# Mutations in a nanobody modelled against a bacterial CENP-V/GFA protein

Target, a bacterial CENP-V/GFA domain-containing protein: MAVSAVEGSCLCGQVRFSLLPPFEKMLHCHCARCRKGTGTGHATNLLIGKEQISWLSGEDLISRFDLPGAKSFGKWFCRSCGSPVPRLSRSGYVVVPAGSLDSDPGISPSGRIFWDSRASWSCEEGDLPTYSGYPES

Starting binder, a nanobody (VHH): QVQLVEYGGGSVQAGGYLRLSCVASGSIDFIVFTGWYRQAPGKERELVASIGLGDIIKYADSVKGRFTISRDNAKNTVYLQMNSLKPEDTAVYYCAAEVYSKDDRMYWGQGTQVTVSS

Modelled complex:
Amino acid sequence: MAVSAVEGSCLCGQVRFSLLPPFEKMLHCHCARCRKGTGTGHATNLLIGKEQISWLSGEDLISRFDLPGAKSFGKWFCRSCGSPVPRLSRSGYVVVPAGSLDSDPGISPSGRIFWDSRASWSCEEGDLPTYSGYPES
Amino acid sequence: QVQLVEYGGGSVQAGGYLRLSCVASGSIDFIVFTGWYRQAPGKERELVASIGLGDIIKYADSVKGRFTISRDNAKNTVYLQMNSLKPEDTAVYYCAAEVYSKDDRMYWGQGTQVTVSS
């Protein structure tokens, strides 16, 4: 069975987009640029071709920051809420922040890149208490 | 890193056909485009055909309708089927791959000679 189209949105819901399968590559990037761009230990990016994305609404709300000195790194985001949205690379592939997806793309991350640049406080998995919601006393 | 090896070059008469293969190895999970380029003597290297994420395909106008690019992801191989070959298709054909990075990275094969006789 073919995977259906997957929609995504920014936090405020004004920027909306649709992705057409197939989805082939998803990965975690631990480089300093991705950490600063997300505010977290890594970015999780779905990589697609430019013809696989359609903007459903709010494309006029997208602001772009292209990092000076970088060939193809930037941050595209909703200027109303600040949430990252998909960005088109200069080479024609699209980098989709996986957290902006509203349904499951049917693939999981297959790798981590720039692992040696990871933050010392992230990527530890054992011994953390795990709660279904807020912890209770 | 990525290593690319081309196969299938050779000499044919005009109107003939050849099939080129490009086998990728190494850190191939991060390839976003693979393409065929060619360089004839005295000319600059030019894109012939490419295939990328989502099976997005591009062809040079001079080969459209005669050449077909395809891929077999299980074998990490990209093919170029070249039909109706003309003497002007004579060139060294290179496989190239772009790898996802903060800065674009291109890897190149050694090249394979294609010669089309009148």
């Amino acid at each position: 069975m073919a995977v259906s189209a997957v929609e995504g949105s920014c936090l405020c819901g004004q920027v909306r987009f649709s992705l057409l399968p197939p989805f082939e590559k998803m990965l975690h990037c631990h480089c300093a640029r991705c950490r600063k761009g997300t505010g977290t230990g890594h970015a999780t990016n779905l990589l697609i071709g430019k013809e696989q994305i359609s903007w459903l609404s709010g494309e006029d709300l997208i602001s772009r920051f292209d990092l000076p000195g970088a060939k193809s790194f930037g941050k595209w985001f909703c200027r109303s809420c600040g949430s990252p949205v998909p960005r088109l690379s200069r080479s024609g592939y699209v980098v989709v922040p996986a957290g902006s997806l509203d349904s499951d793309p049917g693939i999981s991350p297959s790798g981590r890149i720039f692992w040696d640049s990871r933050a010392s406080w992230s990527c530890e998995e054992g011994d953390l208490p795990t709660y279904s919601g807020y912890p209770e006393s | 890193q990525v290593q690319l090896v081309e196969y299938g070059g050779g000499s044919v008469q005009a109107g003939g056909y050849l099939r080129l293969s490009c086998v990728a190895s190494g850190s191939i999970d991060f390839i976003v485009f693979t393409g065929w380029y060619r360089q004839a003597p005295g000319k600059e290297r030019e894109l012939v055909a490419s295939i990328g994420l989502g099976d997005i395909i591009k062809y040079a106008d001079s080969v459209k309708g005669r050449f077909t690019i395809s891929r077999d992801n299980a074998k990490n191989t990209v093919y170029l089927q070249m039909n109706s070959l003309k003497p002007e298709d004579t060139a060294v054909y290179y496989c190239a791959a772009e790898v996802y990075s903060k800065d674009d990275r291109m890897y190149w094969g050694q090249g394979t000679q294609v010669t089309v006789s009148s």

The site spans target strands bearing Lys25, Leu27, Asn45, Leu47 and Tyr93, loops bearing Glu24, Lys71, Ser72, Arg90, Ser91 and Ile113, and helices bearing Arg33 and Glu51. All three of the binder's complementarity-determining regions (CDRs) reach it. Numbering is sequential along each chain, not by an antibody scheme.

All structures and binding effects here are computed and would need confirming by experiment. Each step mutates the binder and is compared with the baseline, the best design so far.

## Contacts across the three CDRs

Step 1. Per the model, binding after Ile31Glu/Asp103Leu moves sharply downward, and the complex cannot be placed reliably. In the baseline, Ile31 of CDR1 only grazes target Lys25, while Asp103 of CDR3 rests against target Lys71 and hydrogen-bonds to its backbone. Leucine has no side-chain polar group, but either mutation could be responsible.

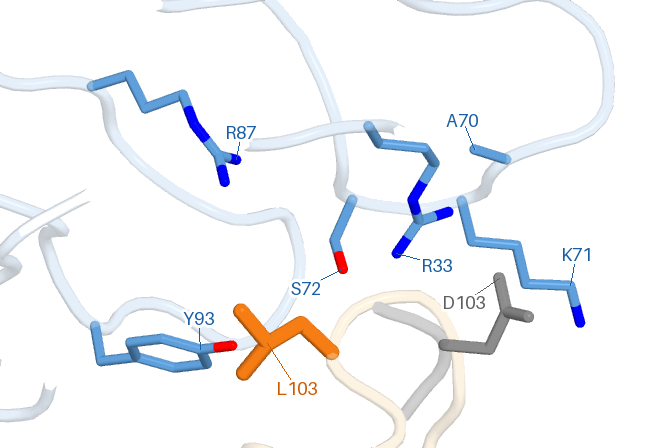
Asp103Leu near target Lys71 and Ser72, with the old side chain gray, the new one orange and target residues blue. Only one of the repeated predictions is pictured each time, with dashes for its possible hydrogen bonds; the text counts only contacts that most of the models share.

Step 2. With Gly54His/Ser101Met, the binder is predicted to bind less readily, and its position becomes uncertain. Gly54 of CDR2 lies at the edge of target Glu24 and Gln52, and Ser101 of CDR3 brushes target Tyr93. These light contacts do not explain the loss.

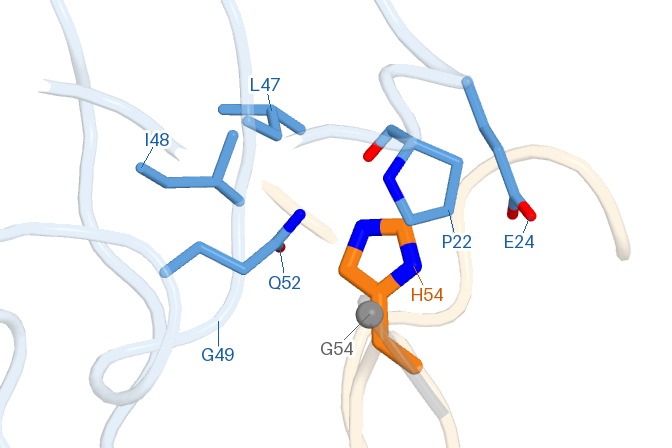
Gly54His near target Glu24, Leu47 and Gln52.

Step 3. Phe33Tyr versus the baseline is computed to be about equivalent. This CDR1 phenylalanine has no consistent target contact, and tyrosine only just reaches target Ser91, so the added hydroxyl seems to contribute little. The baseline is kept.

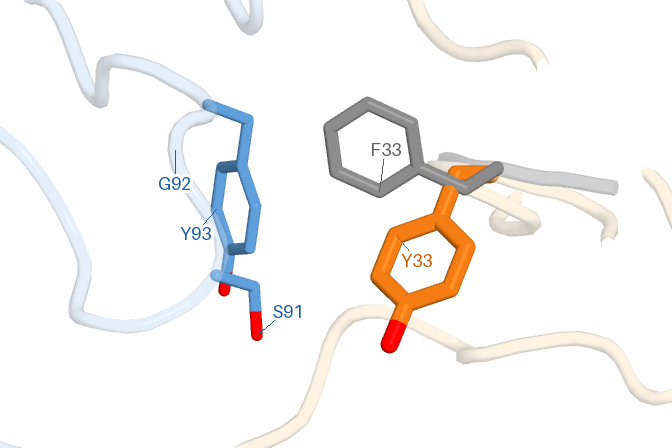
Phe33Tyr beside target Ser91, Gly92 and Tyr93.

## CDR3 and accompanying CDR1 and CDR2 positions

Step 4. Modelled binding after Tyr100Leu falls steeply, leaving no dependable arrangement of the complex. Tyr100 lies against target Leu27, Leu47, Tyr93 and Ile113 and hydrogen-bonds to target Asn45. Leucine is hydrophobic but shorter and lacks a hydroxyl, suggesting that this patch calls for a broad ring with a polar tip.

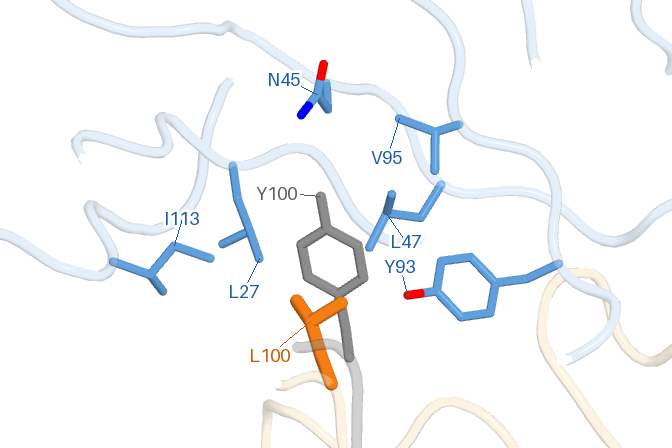
Tyr100Leu among target Leu27, Asn45, Leu47, Tyr93 and Ile113.

Step 5. Carrying Asp104Arg, the binder is expected to bind far less readily, and its placement is unresolved. Asp104 hydrogen-bonds to target Ser72. Arginine reverses the charge near target Lys71 and Arg90, making repulsion a plausible cause.

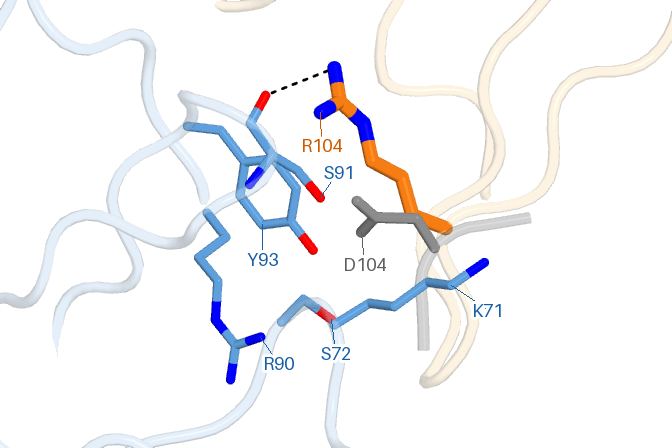
Asp104Arg near target Lys71, Ser72 and Arg90.

Step 6. Lys102Tyr/Asp103Gly is predicted to be roughly equivalent to the baseline and is not retained. Tyr102 keeps the lysine's contact with target Phe114 and adds target Arg33. Gly103 gives up the hydrogen bond to target Lys71 and hardly meets that residue. The effects may offset each other, or both may be small.

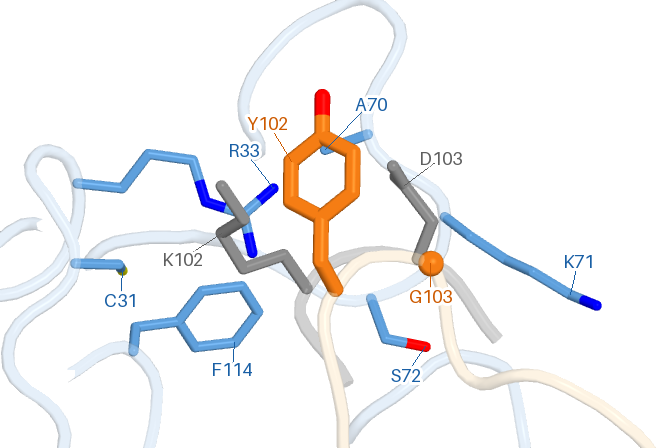
Lys102Tyr/Asp103Gly near target Arg33, Lys71 and Phe114.

Step 7. Per the model, binding after Val32Thr/Gly54Asn/Lys102Ser moves neither up nor down appreciably. Thr32 sits against target Tyr93 as valine did, and Asn54 settles against target Gln52. Ser102 exchanges target Phe114 for Phe73 and a backbone hydrogen bond to target Arg33. The salt bridge from binder framework Arg71 to target Glu24 disappears, perhaps cancelling any gains, and the baseline stands.

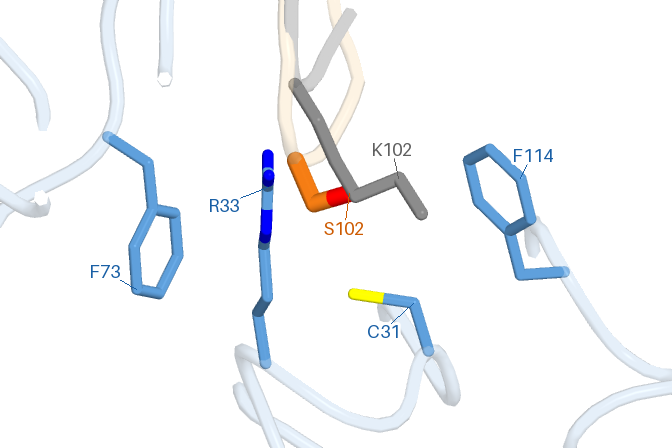
Lys102Ser near target Arg33, Phe73 and Phe114.

Step 8. With Ile31Leu/Phe33Asn/Tyr100Asn, the binder is predicted to bind much less readily and has no well-defined position. Ile31 and Phe33 make little target contact in the baseline, whereas Tyr100 covers a hydrophobic patch that asparagine would fill poorly. Losing that ring is the likeliest cause, given step 4, though it is not isolated here.

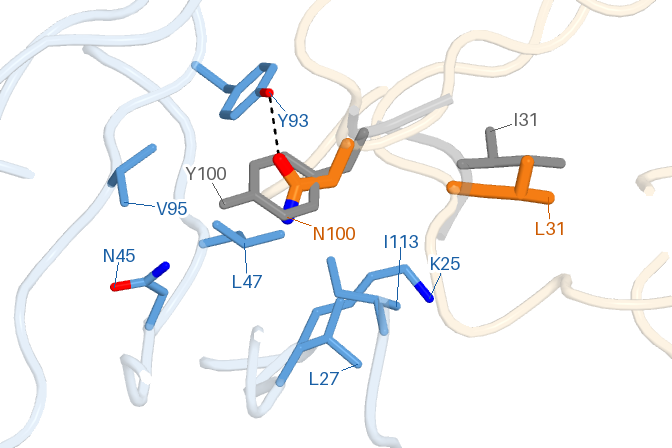
Tyr100Asn and Ile31Leu, with target Lys25, Leu27, Leu47 and Tyr93.

Step 9. Asp103Arg versus the baseline is computed to be far weaker, without a trustworthy model of the complex. A long cation replaces the short acid beside target Lys71. Since glycine was tolerated in step 6, added bulk or positive charge probably matters more than the missing hydrogen bond.

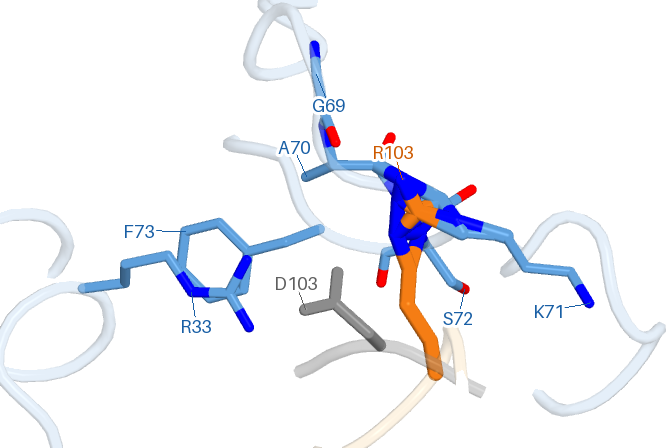
Asp103Arg near target Arg33, Lys71 and Ser72.

Step 10. Modelled binding after Lys102Asp moves upward, and this variant becomes the baseline. Where lysine leaned on target Phe114, aspartate lies against target Arg33 and makes a backbone hydrogen bond to it. An acid plausibly suits this basic neighbor better than lysine does. The neutral tyrosine and serine also reached Arg33, but in combinations that gave no net gain.

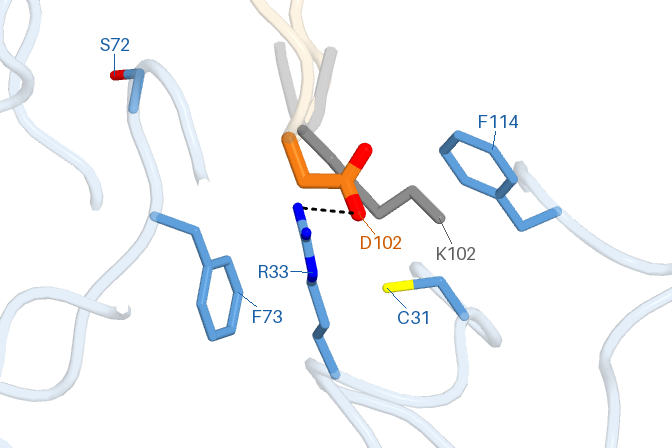
Lys102Asp near target Arg33, Ser72 and Phe114.

## Hydrophobic contacts of CDR1 and CDR2, with neighboring CDR3

Step 11. Carrying Phe30Leu/Ile56Phe, the binder is expected to bind more readily, and both mutations are carried forward. Leu30 keeps the contact with target Ile113 but loses target Leu27, and Phe56 lies against target Glu51 as isoleucine did. Binder Asp102 trades its backbone hydrogen bond to target Arg33 for a main-chain bond with target Ser72, while binder Tyr100 leaves target Leu27. These shifts do not clearly explain the gain or assign it to either mutation.

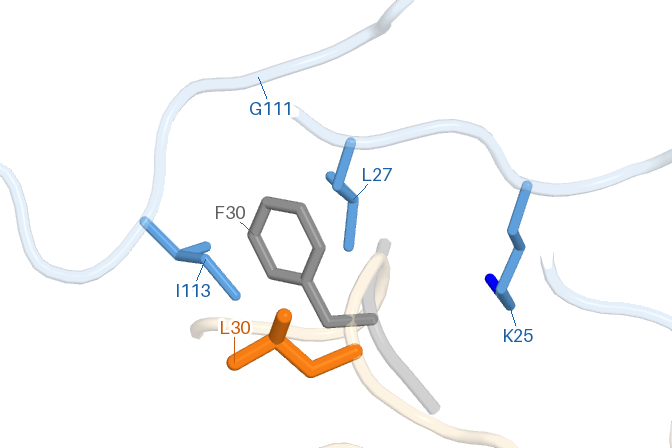
Phe30Leu near target Lys25, Leu27 and Ile113.

Step 12. Leu30Ile/Leu53Met/Ser101Leu is predicted to be stronger than the baseline and replaces it. Ile30 only skims target Leu27 and Ile113, and Met53 keeps leucine's contacts with target Lys25, Leu47 and Ile48. Leu101 reaches target Cys29 and Phe73 and makes a backbone hydrogen bond to target Tyr93. Binder Tyr100 regains target Leu27, although binder Asp102 loses a salt bridge to target Arg33 and its bond to Ser72. Added hydrophobic contact may outweigh these losses, but no mutation is tested alone.

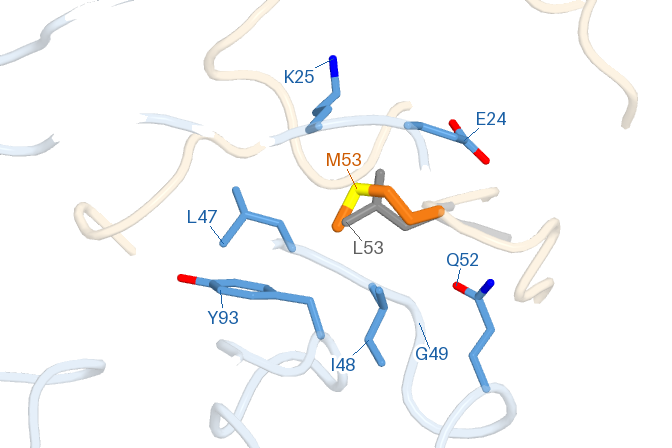
Leu53Met beside target Lys25, Leu47 and Ile48.

Step 13. Per the model, binding after Met53Leu/Leu101Ser/Asp104Glu moves upward, giving a new baseline. Two of these mutations are reversions: Leu53 keeps methionine's contacts and adds target Glu24, and Ser101 withdraws from target Cys29 and Phe73. Asp104 had been forming a salt bridge with target Lys71, whereas the longer Glu104 lies along that lysine and pairs with target Arg90. Binder Asp102 recovers its salt bridge to target Arg33 and bonds main chain to main chain with target Lys71 and Ser72. This polar network may explain the gain, although the effect of Glu104 cannot be separated from the reversions.

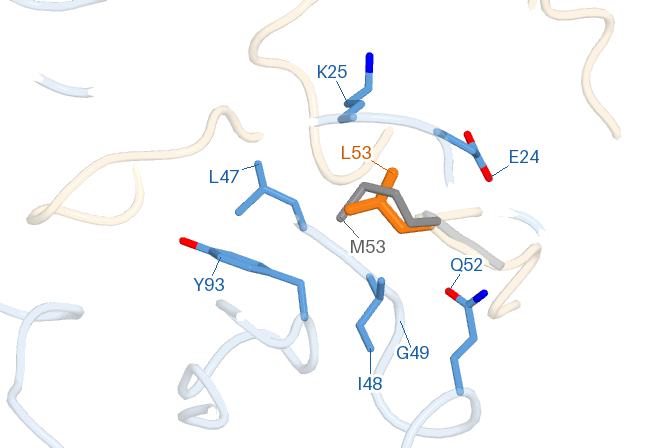
Met53Leu beside target Glu24, Lys25, Leu47 and Ile48.

## Polar contacts and the CDR3 loop

Step 14. With Lys58Asn/Asp102Val, the binder is predicted to bind far less readily. Lys58 of CDR2 was only marginally near target Ser91, and asparagine has no lasting contact. Val102 turns to target Phe114, abandoning the Arg33 salt bridge and the main-chain bonds to target Lys71 and Ser72. Binder Glu104 also loses target Arg90. Removing the acid at 102 is the more likely cause, in keeping with step 10.

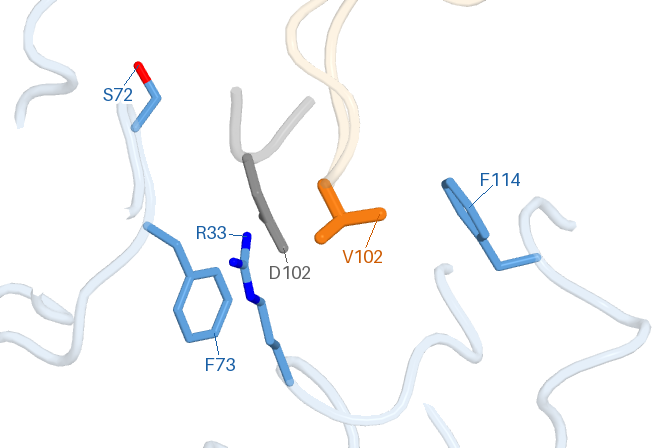
Asp102Val near target Arg33, Ser72 and Phe114.

Step 15. Glu98Thr versus the baseline is computed to be weaker. Glu98 hydrogen-bonds to target Ser91, which the shorter threonine scarcely reaches. The salt bridge from binder Glu104 to target Arg90 is lost as well, suggesting that Glu98 helps position the loop.

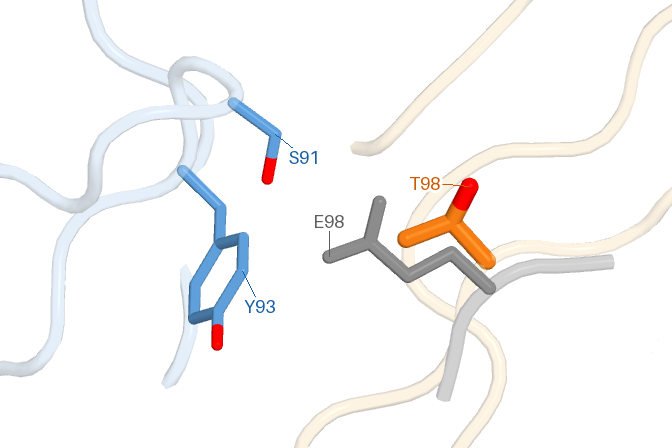
Glu98Thr beside target Ser91 and Tyr93.

Step 16. Modelled binding after Ile30Gln/Tyr100Arg/Asp103Glu drops sharply, and no reliable placement emerges. Ile30 and Asp103 touch the target only lightly in this baseline, while Tyr100 still bonds to target Asn45 and covers Leu47, Tyr93 and Ile113. A charged arginine probably suits that patch poorly, though the other mutations may contribute.

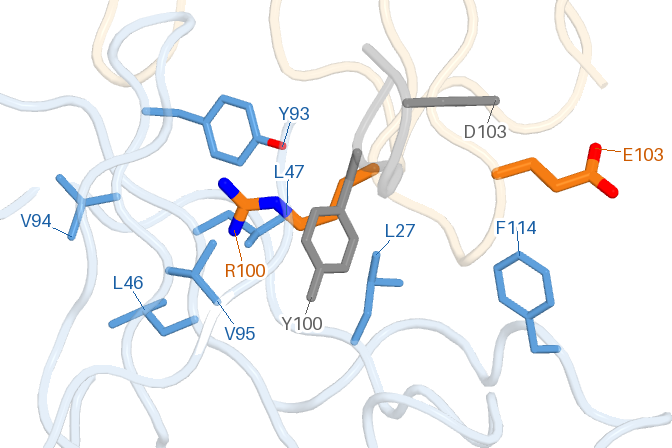
Tyr100Arg/Asp103Glu laid onto the earlier design's pose, with target Leu27, Leu47, Tyr93 and Phe114.

Step 17. Carrying Asp103Tyr, the binder is expected to bind much less readily. Aspartate only grazes target Lys71, whereas tyrosine lies against target Arg33 and Phe114. Despite this added contact, binder Asp102 loses its main-chain bond with target Ser72. Bulk at 103 may disturb the loop, an inference that also fits the leucine, arginine, glutamate and glycine variants.

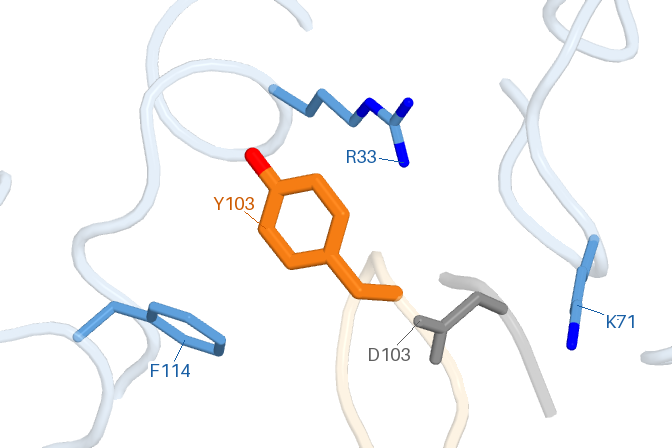
Asp103Tyr near target Arg33, Lys71 and Phe114.

## The interface as a whole

The best design is that of step 13: QVQLVEYGGGSVQAGGYLRLSCVASGSIDIIVFTGWYRQAPGKERELVASIGLGDFIKYADSVKGRFTISRDNAKNTVYLQMNSLKPEDTAVYYCAAEVYSDDERMYWGQGTQVTVSS

It differs from the start by Phe30Ile/Ile56Phe/Lys102Asp/Asp104Glu. Its predicted binding is far better, and its interface is modelled with confidence.

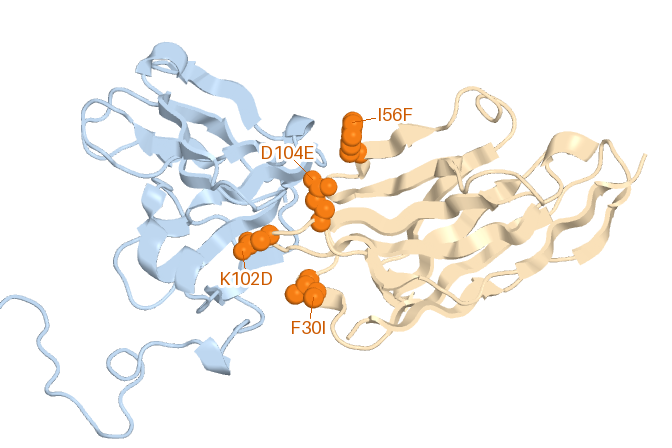
The final complex, with the target pale blue, the binder pale orange and side chains that differ from the start as orange spheres.

The predictions favor a CDR3 that combines an aromatic anchor with acidic side chains. Binder Tyr100 covers target Leu47, Tyr93 and Ile113 while bonding to Asn45. Binder Asp102 pairs with target Arg33, binder Glu104 with target Arg90, and binder Glu98 bonds to target Ser91. Position 103 appears to need a small residue.

Around this core, the favored designs keep hydrophobic side chains at binder position 53, against target Leu47 and Ile48, and at 56, against target Glu51. Position 30 accepts several hydrophobic residues, although its changes are never tested alone.

The predictions argue against replacing Tyr100, shortening Glu98 to threonine, enlarging residue 103, removing the acid at 102 or placing arginine at 104. Extra contact is not in itself favored when it costs CDR3 its bonds to the target.